Scientist: The target is an acylphosphatase from Bacteroidota: MKKTISIFVSGKVQGVCYRQSTKSRAIEFGITGFVQNLKNGNVHIIATGTDLQLSQLIEWCRHGPDAAIVQNVEVTEIPLQEFDSFKIIRF

The starting binder is a nanobody: EVQLVESGGGVVQPGGSLRLSCAASGFNFSEYMMHWVRQAPGKGPEWVSSIFGDEEIALYADSVKGRFTISRDNSKNTLYLQMNSLRPEDTALYYCARTEDFRILILSGPGGFDYSSQGTLVTVSS

The two are predicted to dock like this:
């Protein structure tokens, strides 16, 4: 059974390949959705998958890529959204 | 000054269609995620749909999936909502909004929008 979560990641998380690394991990775990940079300096992820898949992504988000310094990971379940792939979104 | 001005509301029979527009000014439109929200008489706001600045990804509430289509034209700074197969329960004040906060999808607290329009009434009745 799939569900959708919203993840906000704060810290030194922009300009450190966080989005690219997130996409790679999401694809590896079988997750669909997207990741984007927000104007406030955070990274935002919407992810759809099974509980196991999402737990793997959440745990990875707490560490991020080597260059990142993750200060907080805020996770909220939201109404189910269906996606065809996992994308990096730019404004 | 940020402004959002919507249009296209009206009275329509069940099964009919309407297209709402929202003209944006005072900010770099393509850099912001945009939303449609509705509020039925006597009820709280209900998120309807969102679209990202690159025009590729749209999200929909379960109540409107398959019937409504959100779109935007970044060259005209305009947001659209195509509403098909309208039902009496779609009757509401519809307004457009700008925000970076995905908590809008659950619309249960303060601080949801940076800016919103005043709204255009859509009435679906026989």
């Amino acid at each position: 059974m799939k569900k959708t979560i919203s993840i906000f990641v704060s810290g030194k998380v922009q300009g450190v390949c966080y989005r690219q690394s997130t996409k790679s991990r999401a694809i590896e775990f079988g997750i669909t959705g997207f990741v984007q940079n927000l104007k406030n300096g955070n990274v935002h992820i919407i992810a759809t998958g099974t509980d196991l898949q999402l737990s793997q992504l959440i745990e990875w988000c707490r560490h991020g890529p080597d260059a990142a310094i993750v200060q907080n990971v805020e996770v909220t379940e939201i109404p189910l959204q269906e996606f065809d792939s996992f994308k990096i979104i730019r404004f | 000054e940020v402004q959002l001005v919507e249009s296209g509301g009206g009275v329509v029979q069940p099964g009919g269609s309407l297209r709402l527009s929202c003209a944006a000014s005072g900010f770099n439109f393509s850099e912001y995620m945009m939303h449609w929200v509705r509020q039925a008489p006597g009820k709280g706001p209900e998120w309807v749909s969102s679209i990202f600045g690159d025009e590729e990804i749209a999200l929909y509430a379960d109540s409107v999936k398959g019937r409504f289509t959100i779109s935007r034209d970044n060259s005209k700074n305009t947001l659209y909502l195509q509403m098909n197969s309208l039902r009496p329960e779609d009757t509401a004040l519809y307004y457009c909004a700008r925000t970076e906060d995905f908590r809008i999808l659950i619309l249960s607290g303060p601080g949801g929008f940076d800016y919103s329009s005043q709204g255009t009434l859509v009435t679906v009745s026989s």

With both chains numbered sequentially, how does it sit?

Colleague: It lies across the target's strands and loops. Binder F52 and I57 cover target F34 and I89, while binder L59 meets target Q81 and F83. Binder E31 and Y32 engage target K39, and binder F102 and R103 reach target H44, F8 and E74. Every structure and outcome here is a computed estimate, not a measurement.

Scientist: What about F to L at position 52, which rests on target F34 and I89?

Colleague: It is predicted to boost binding greatly and becomes the current lead. Leucine keeps both partners, and binder E31, W47 and E100 gain contacts. A smaller hydrophobic side chain may let the surfaces settle together.

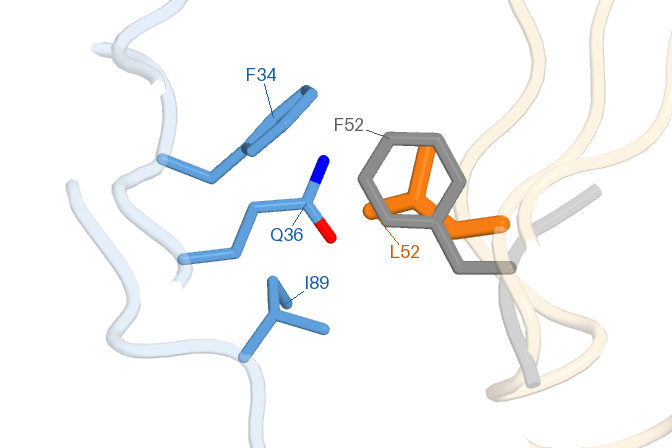
F to L at position 52, with the old side chain gray, the new one orange, and target F34, Q36 and I89 blue. In every panel, a dashed line is a polar contact in that particular model; a bond that most other predictions lack is treated as absent in the text.

Scientist: Next come S to N at position 30, E to Q at 100, F to R at 102 and R to L at 103. Binder S30 grazes target F91, E100 holds target L38, K39 and N40, and the other two cover target F8, H44 and E74.

Colleague: This step scores below the current lead. The pose moves, Q100 and R102 have no stable partners, and the salt bridge to target E74 disappears. Any of these losses could contribute.

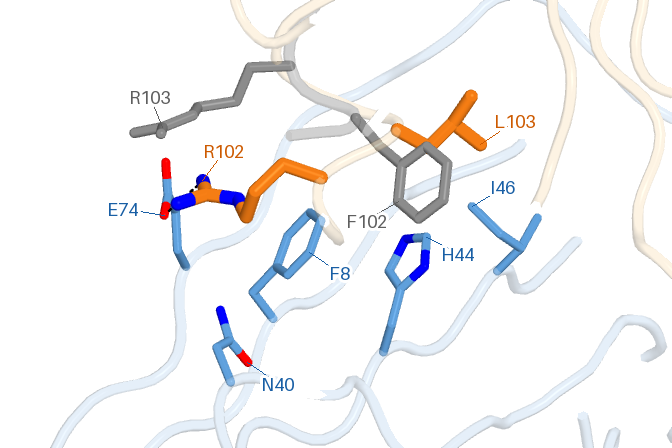
F to R at position 102 and R to L at 103 near target F8, H44 and E74, with the old binder overlaid on the new pose.

Scientist: And I to M at position 57, L to N at 59, E to F at 100 and F to W at 102? The first pair touches target F34, Q81 and F83, the second target L38 to N40, F8 and H44.

Colleague: They underperform badly in silico. No reliable pose emerges, so contacts cannot single out a cause.

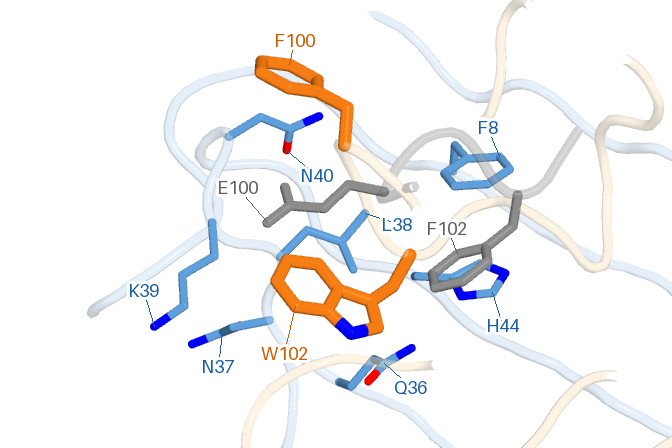
E to F at position 100 and F to W at 102, overlaid on the earlier pose near target F8, K39 and H44.

Scientist: What of I to V at position 57, against target F34 and F83?

Colleague: It is predicted to diminish binding. Valine keeps target F34 but loses F83, probably because it is a carbon shorter.

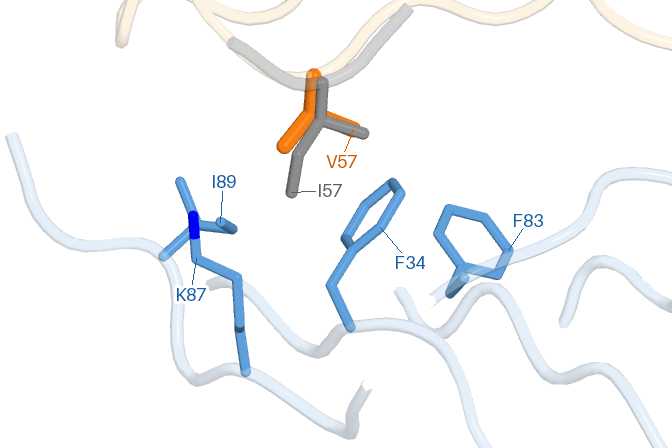
I to V at position 57 beside target F34 and F83.

Scientist: Take E to S at position 31, I to L at 57, L to Q at 59 and F to L at 102. Binder E31 pairs with target K39, and the others' partners include target F34, F83 and H44.

Colleague: That is far inferior by the score, with no dependable placement. Removing a charge pair and hydrophobic surface together may be too costly.

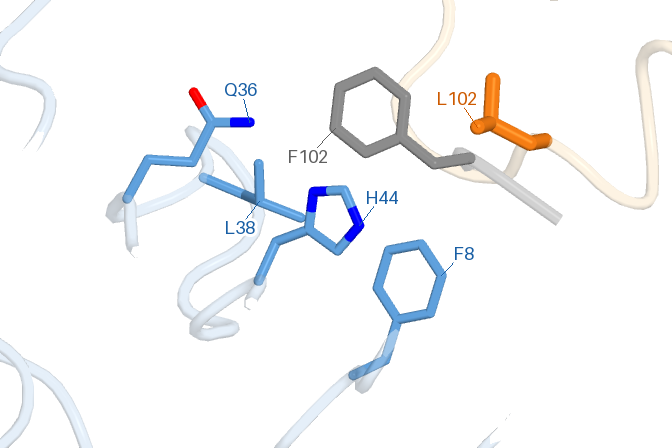
F to L at position 102, overlaid on the earlier pose near target F8 and H44.

Scientist: How about E to N at position 100? The glutamate hydrogen-bonds to the target backbone at K39 and N40.

Colleague: It is predicted to impair binding. Asparagine makes no lasting contact, suggesting that glutamate's reach or charge matters.

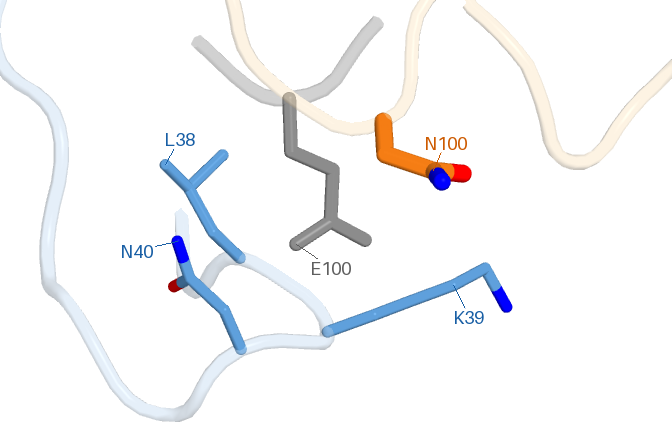
E to N at position 100 beside target L38, K39 and N40.

Scientist: And L to T at position 59, which lies against target Q81 and F83?

Colleague: It scores far below the current lead, and the pose becomes uncertain. Threonine is probably too short and polar to cover that patch.

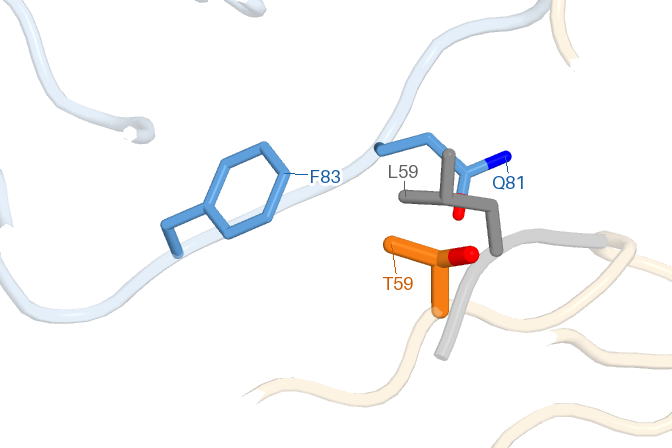
L to T at position 59 beside target Q81 and F83.

Scientist: What about I to L at position 106, touching target I78?

Colleague: It underperforms in silico. Leucine adds target T76, but binder E100 loses target L38 and N40, and binder W47 loses target P79. Different branching may disturb the wider fit.

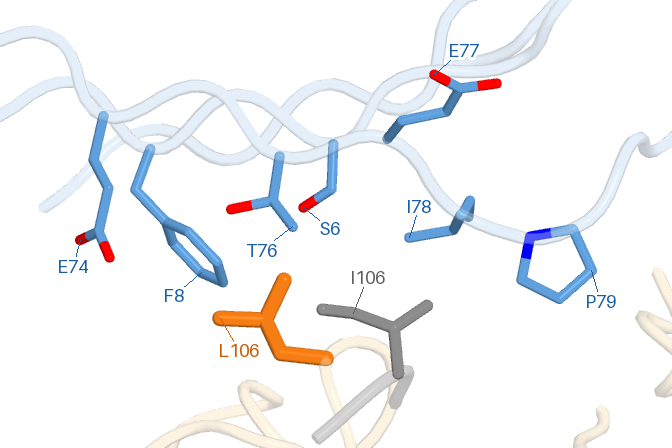
I to L at position 106 beside target T76 and I78.

Scientist: Consider Y to N at position 32, M to D at 33, D to I at 54 and E to Q at 100. Binder Y32 and E100 hold target K39, while the others make only glancing contacts.

Colleague: The combination is inferior by the score. Binder I54 finds target F91, but N32 and Q100 let go of target K39, and binder E31 loses its salt bridge there. Releasing that loop may outweigh the gains.

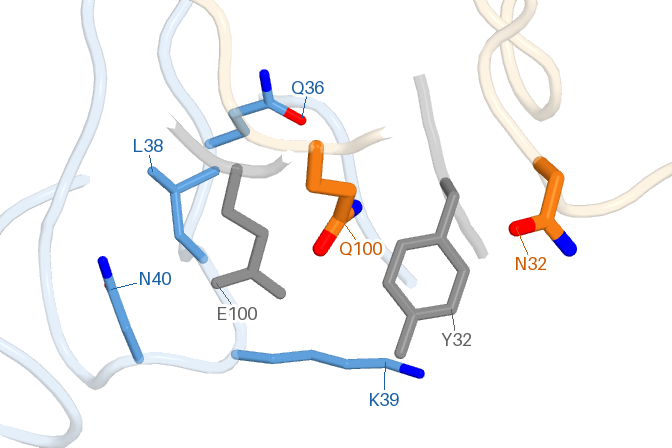
E to Q at position 100 and Y to N at 32 beside target L38 and K39.

Scientist: Now take I to V at position 57, F to L at 102, I to K at 104 and F to I at 113. Binder I57 meets target F34 and F83, F102 meets target F8 and H44, and the others lack stable partners.

Colleague: This step is predicted to improve binding, and all four mutations join the current lead. V57 keeps both partners, L102 keeps target H44, and binder G53 gains a backbone hydrogen bond with target F91. Valine alone scores below isoleucine, so context seems to matter, but no single mutation can take the credit.

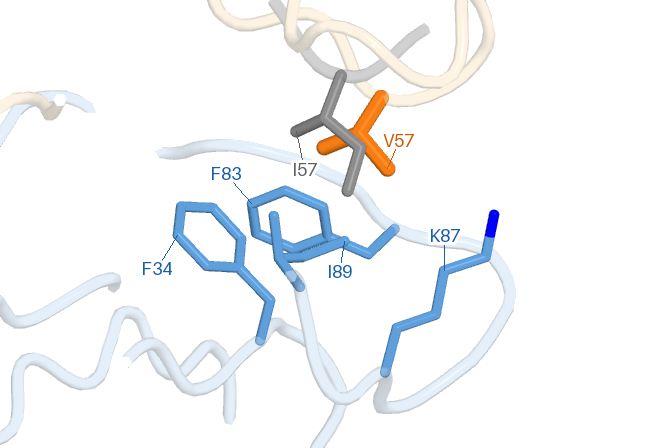
I to V at position 57 beside target F34 and F83.

Scientist: And L to Q at position 107, which just brushes target E74?

Colleague: It scores about level, so leucine stays. Glutamine is equally peripheral, which probably explains the tolerance.

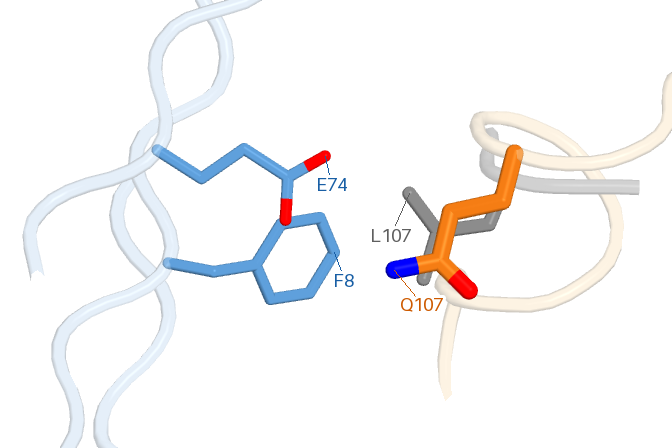
L to Q at position 107 near target F8 and E74.

Scientist: What of L to H at position 52, on target F34 and I89?

Colleague: It is predicted to impair binding severely. Histidine keeps both and adds hydrogen bonds to target Q36 and the F91 backbone, while the binder shifts. Those bonds may not repay burying a polar ring.

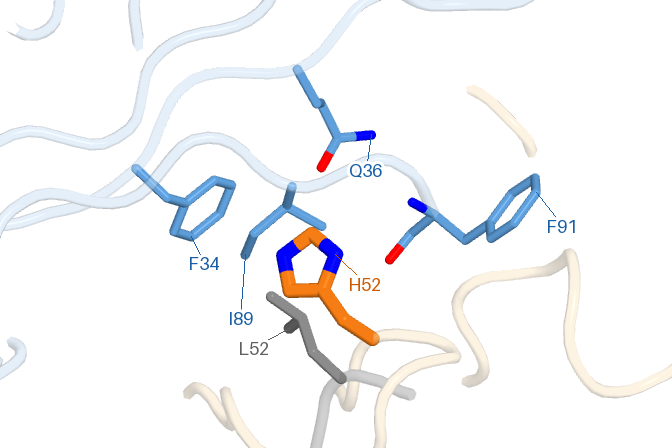
L to H at position 52 among target F34, Q36, I89 and F91.

Scientist: Next are S to A at position 30, E to L at 56, V to I at 57 and L to Y at 59. Binder S30 skims target F91, E56 pairs with target K87, and the others cover target F34, F83 and Q81.

Colleague: They score far below the current lead, without a trustworthy pose. The lost charge or the bulky tyrosine could be responsible.

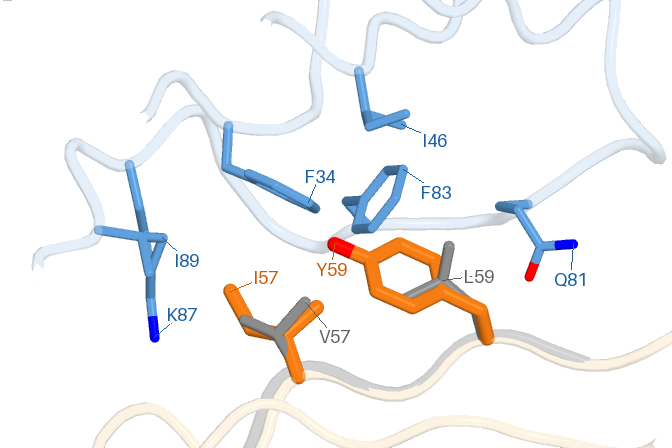
V to I at position 57 and L to Y at 59, overlaid on the earlier pose near target F34, Q81 and F83.

Scientist: And L to Y at position 52, again over target F34 and I89?

Colleague: It underperforms in silico, although tyrosine also reaches target Q36 and F91. With three ring side chains behind leucine, this site seems to prefer a compact aliphatic shape.

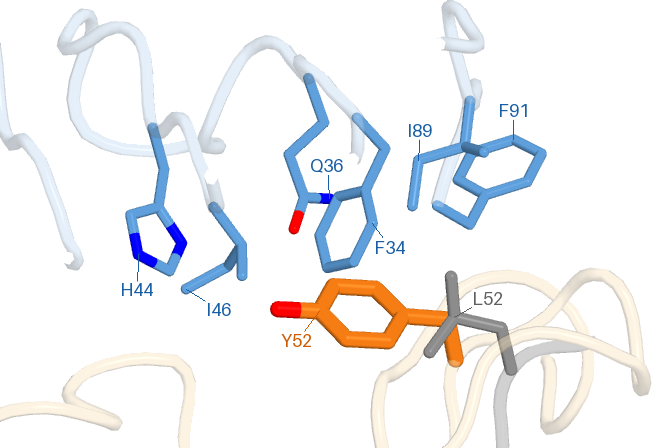
L to Y at position 52 among target F34, Q36, I89 and F91.

Scientist: How about M to V at position 33, V to S at 57, E to W at 100 and L to S at 102? Binder M33 hardly reaches the target, while the others touch target F34, F83, K39 and H44.

Colleague: This is predicted to diminish binding sharply, and no pose is convincing. The serines remove hydrophobic surface and tryptophan removes a charge, so several causes are plausible.

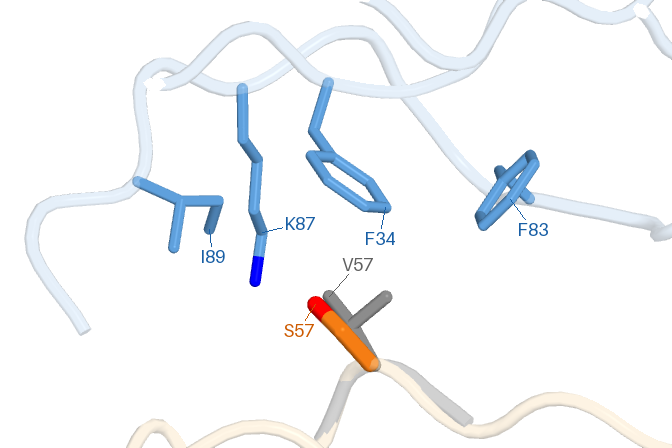
V to S at position 57, overlaid on the earlier pose near target F34 and F83.

Scientist: What about D to N at position 54, lightly touching target K87 and I89?

Colleague: It is far inferior by the score. Asparagine grazes only I89, and binder G53 loses its bond to target F91. Lost attraction to target K87 may matter, though the contacts hardly explain so large a drop.

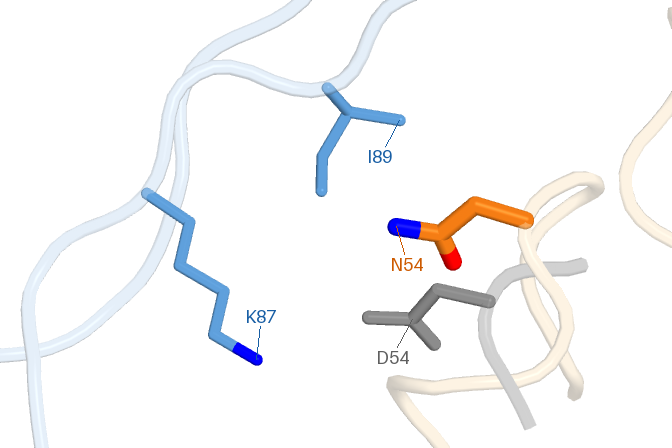
D to N at position 54 near target K87 and I89.

Scientist: And L to T at position 59 in this background, where leucine rests on target Q81?

Colleague: It underperforms heavily in silico, again with no reliable placement. Leucine's nonpolar bulk appears important in both backgrounds.

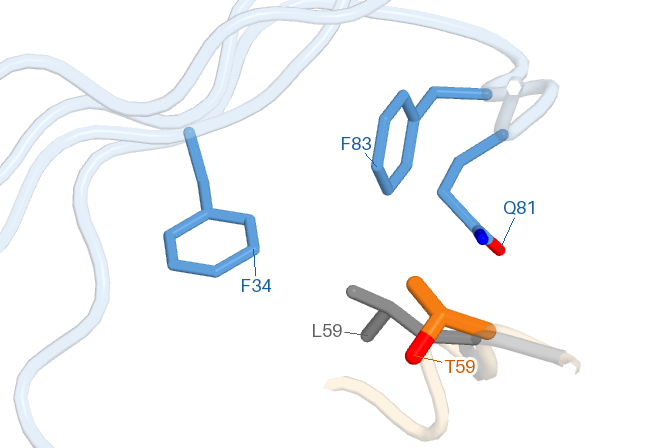
L to T at position 59 near target F34, Q81 and F83.

Scientist: What of L to F at position 107, at the edge of target E74?

Colleague: It outperforms the current lead in silico and replaces it. The pose shifts, phenylalanine settles on target T76 and I78, and binder E31 and Y32 regain target K39. The ring probably reaches surface that leucine and glutamine miss.

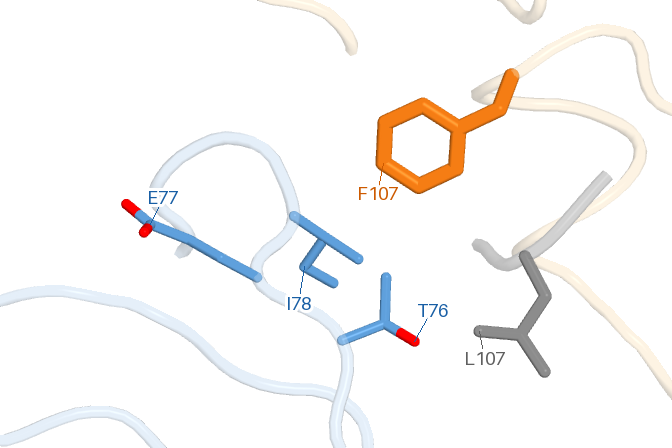
L to F at position 107 near target T76 and I78, with the old binder overlaid on the new pose.

Scientist: Which design is best overall?

Colleague: That one, which scores far above the start and carries L52, V57, L102, K104, F107 and I113: EVQLVESGGGVVQPGGSLRLSCAASGFNFSEYMMHWVRQAPGKGPEWVSSILGDEEVALYADSVKGRFTISRDNSKNTLYLQMNSLRPEDTALYYCARTEDLRKLIFSGPGGIDYSSQGTLVTVSS

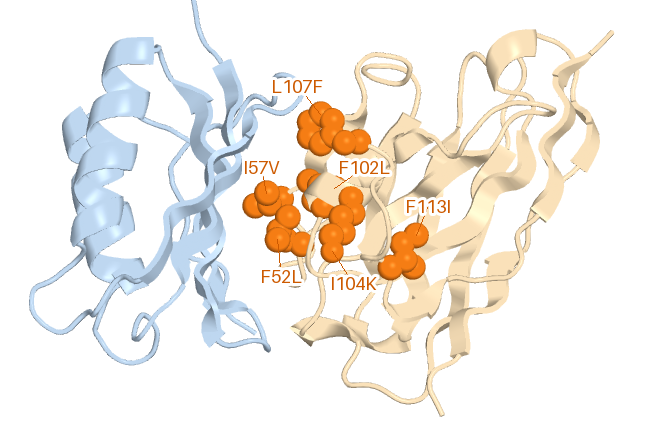
The final complex, with the target pale blue, the binder pale orange and side chains changed from the start as orange spheres.

Scientist: So what does this target want from a binder?

Colleague: The predictions favor an aliphatic core, with leucine at binder position 52 over target F34 and I89, isoleucine or valine at 57 depending on context, and leucine at 59 against target Q81 and F83. Nearby, they favor binder I106 and F107 around target I78.

Charges frame that core in the model. Binder E31 and E100 face target K39, binder D54 and E56 face target K87, and binder R103 pairs with target E74, although only D54 and E100 are supported by single mutations. The predictions argue against rings at binder position 52, threonine at 59, asparagine at 54 or 100, and most attempts to replace several contacting residues at once.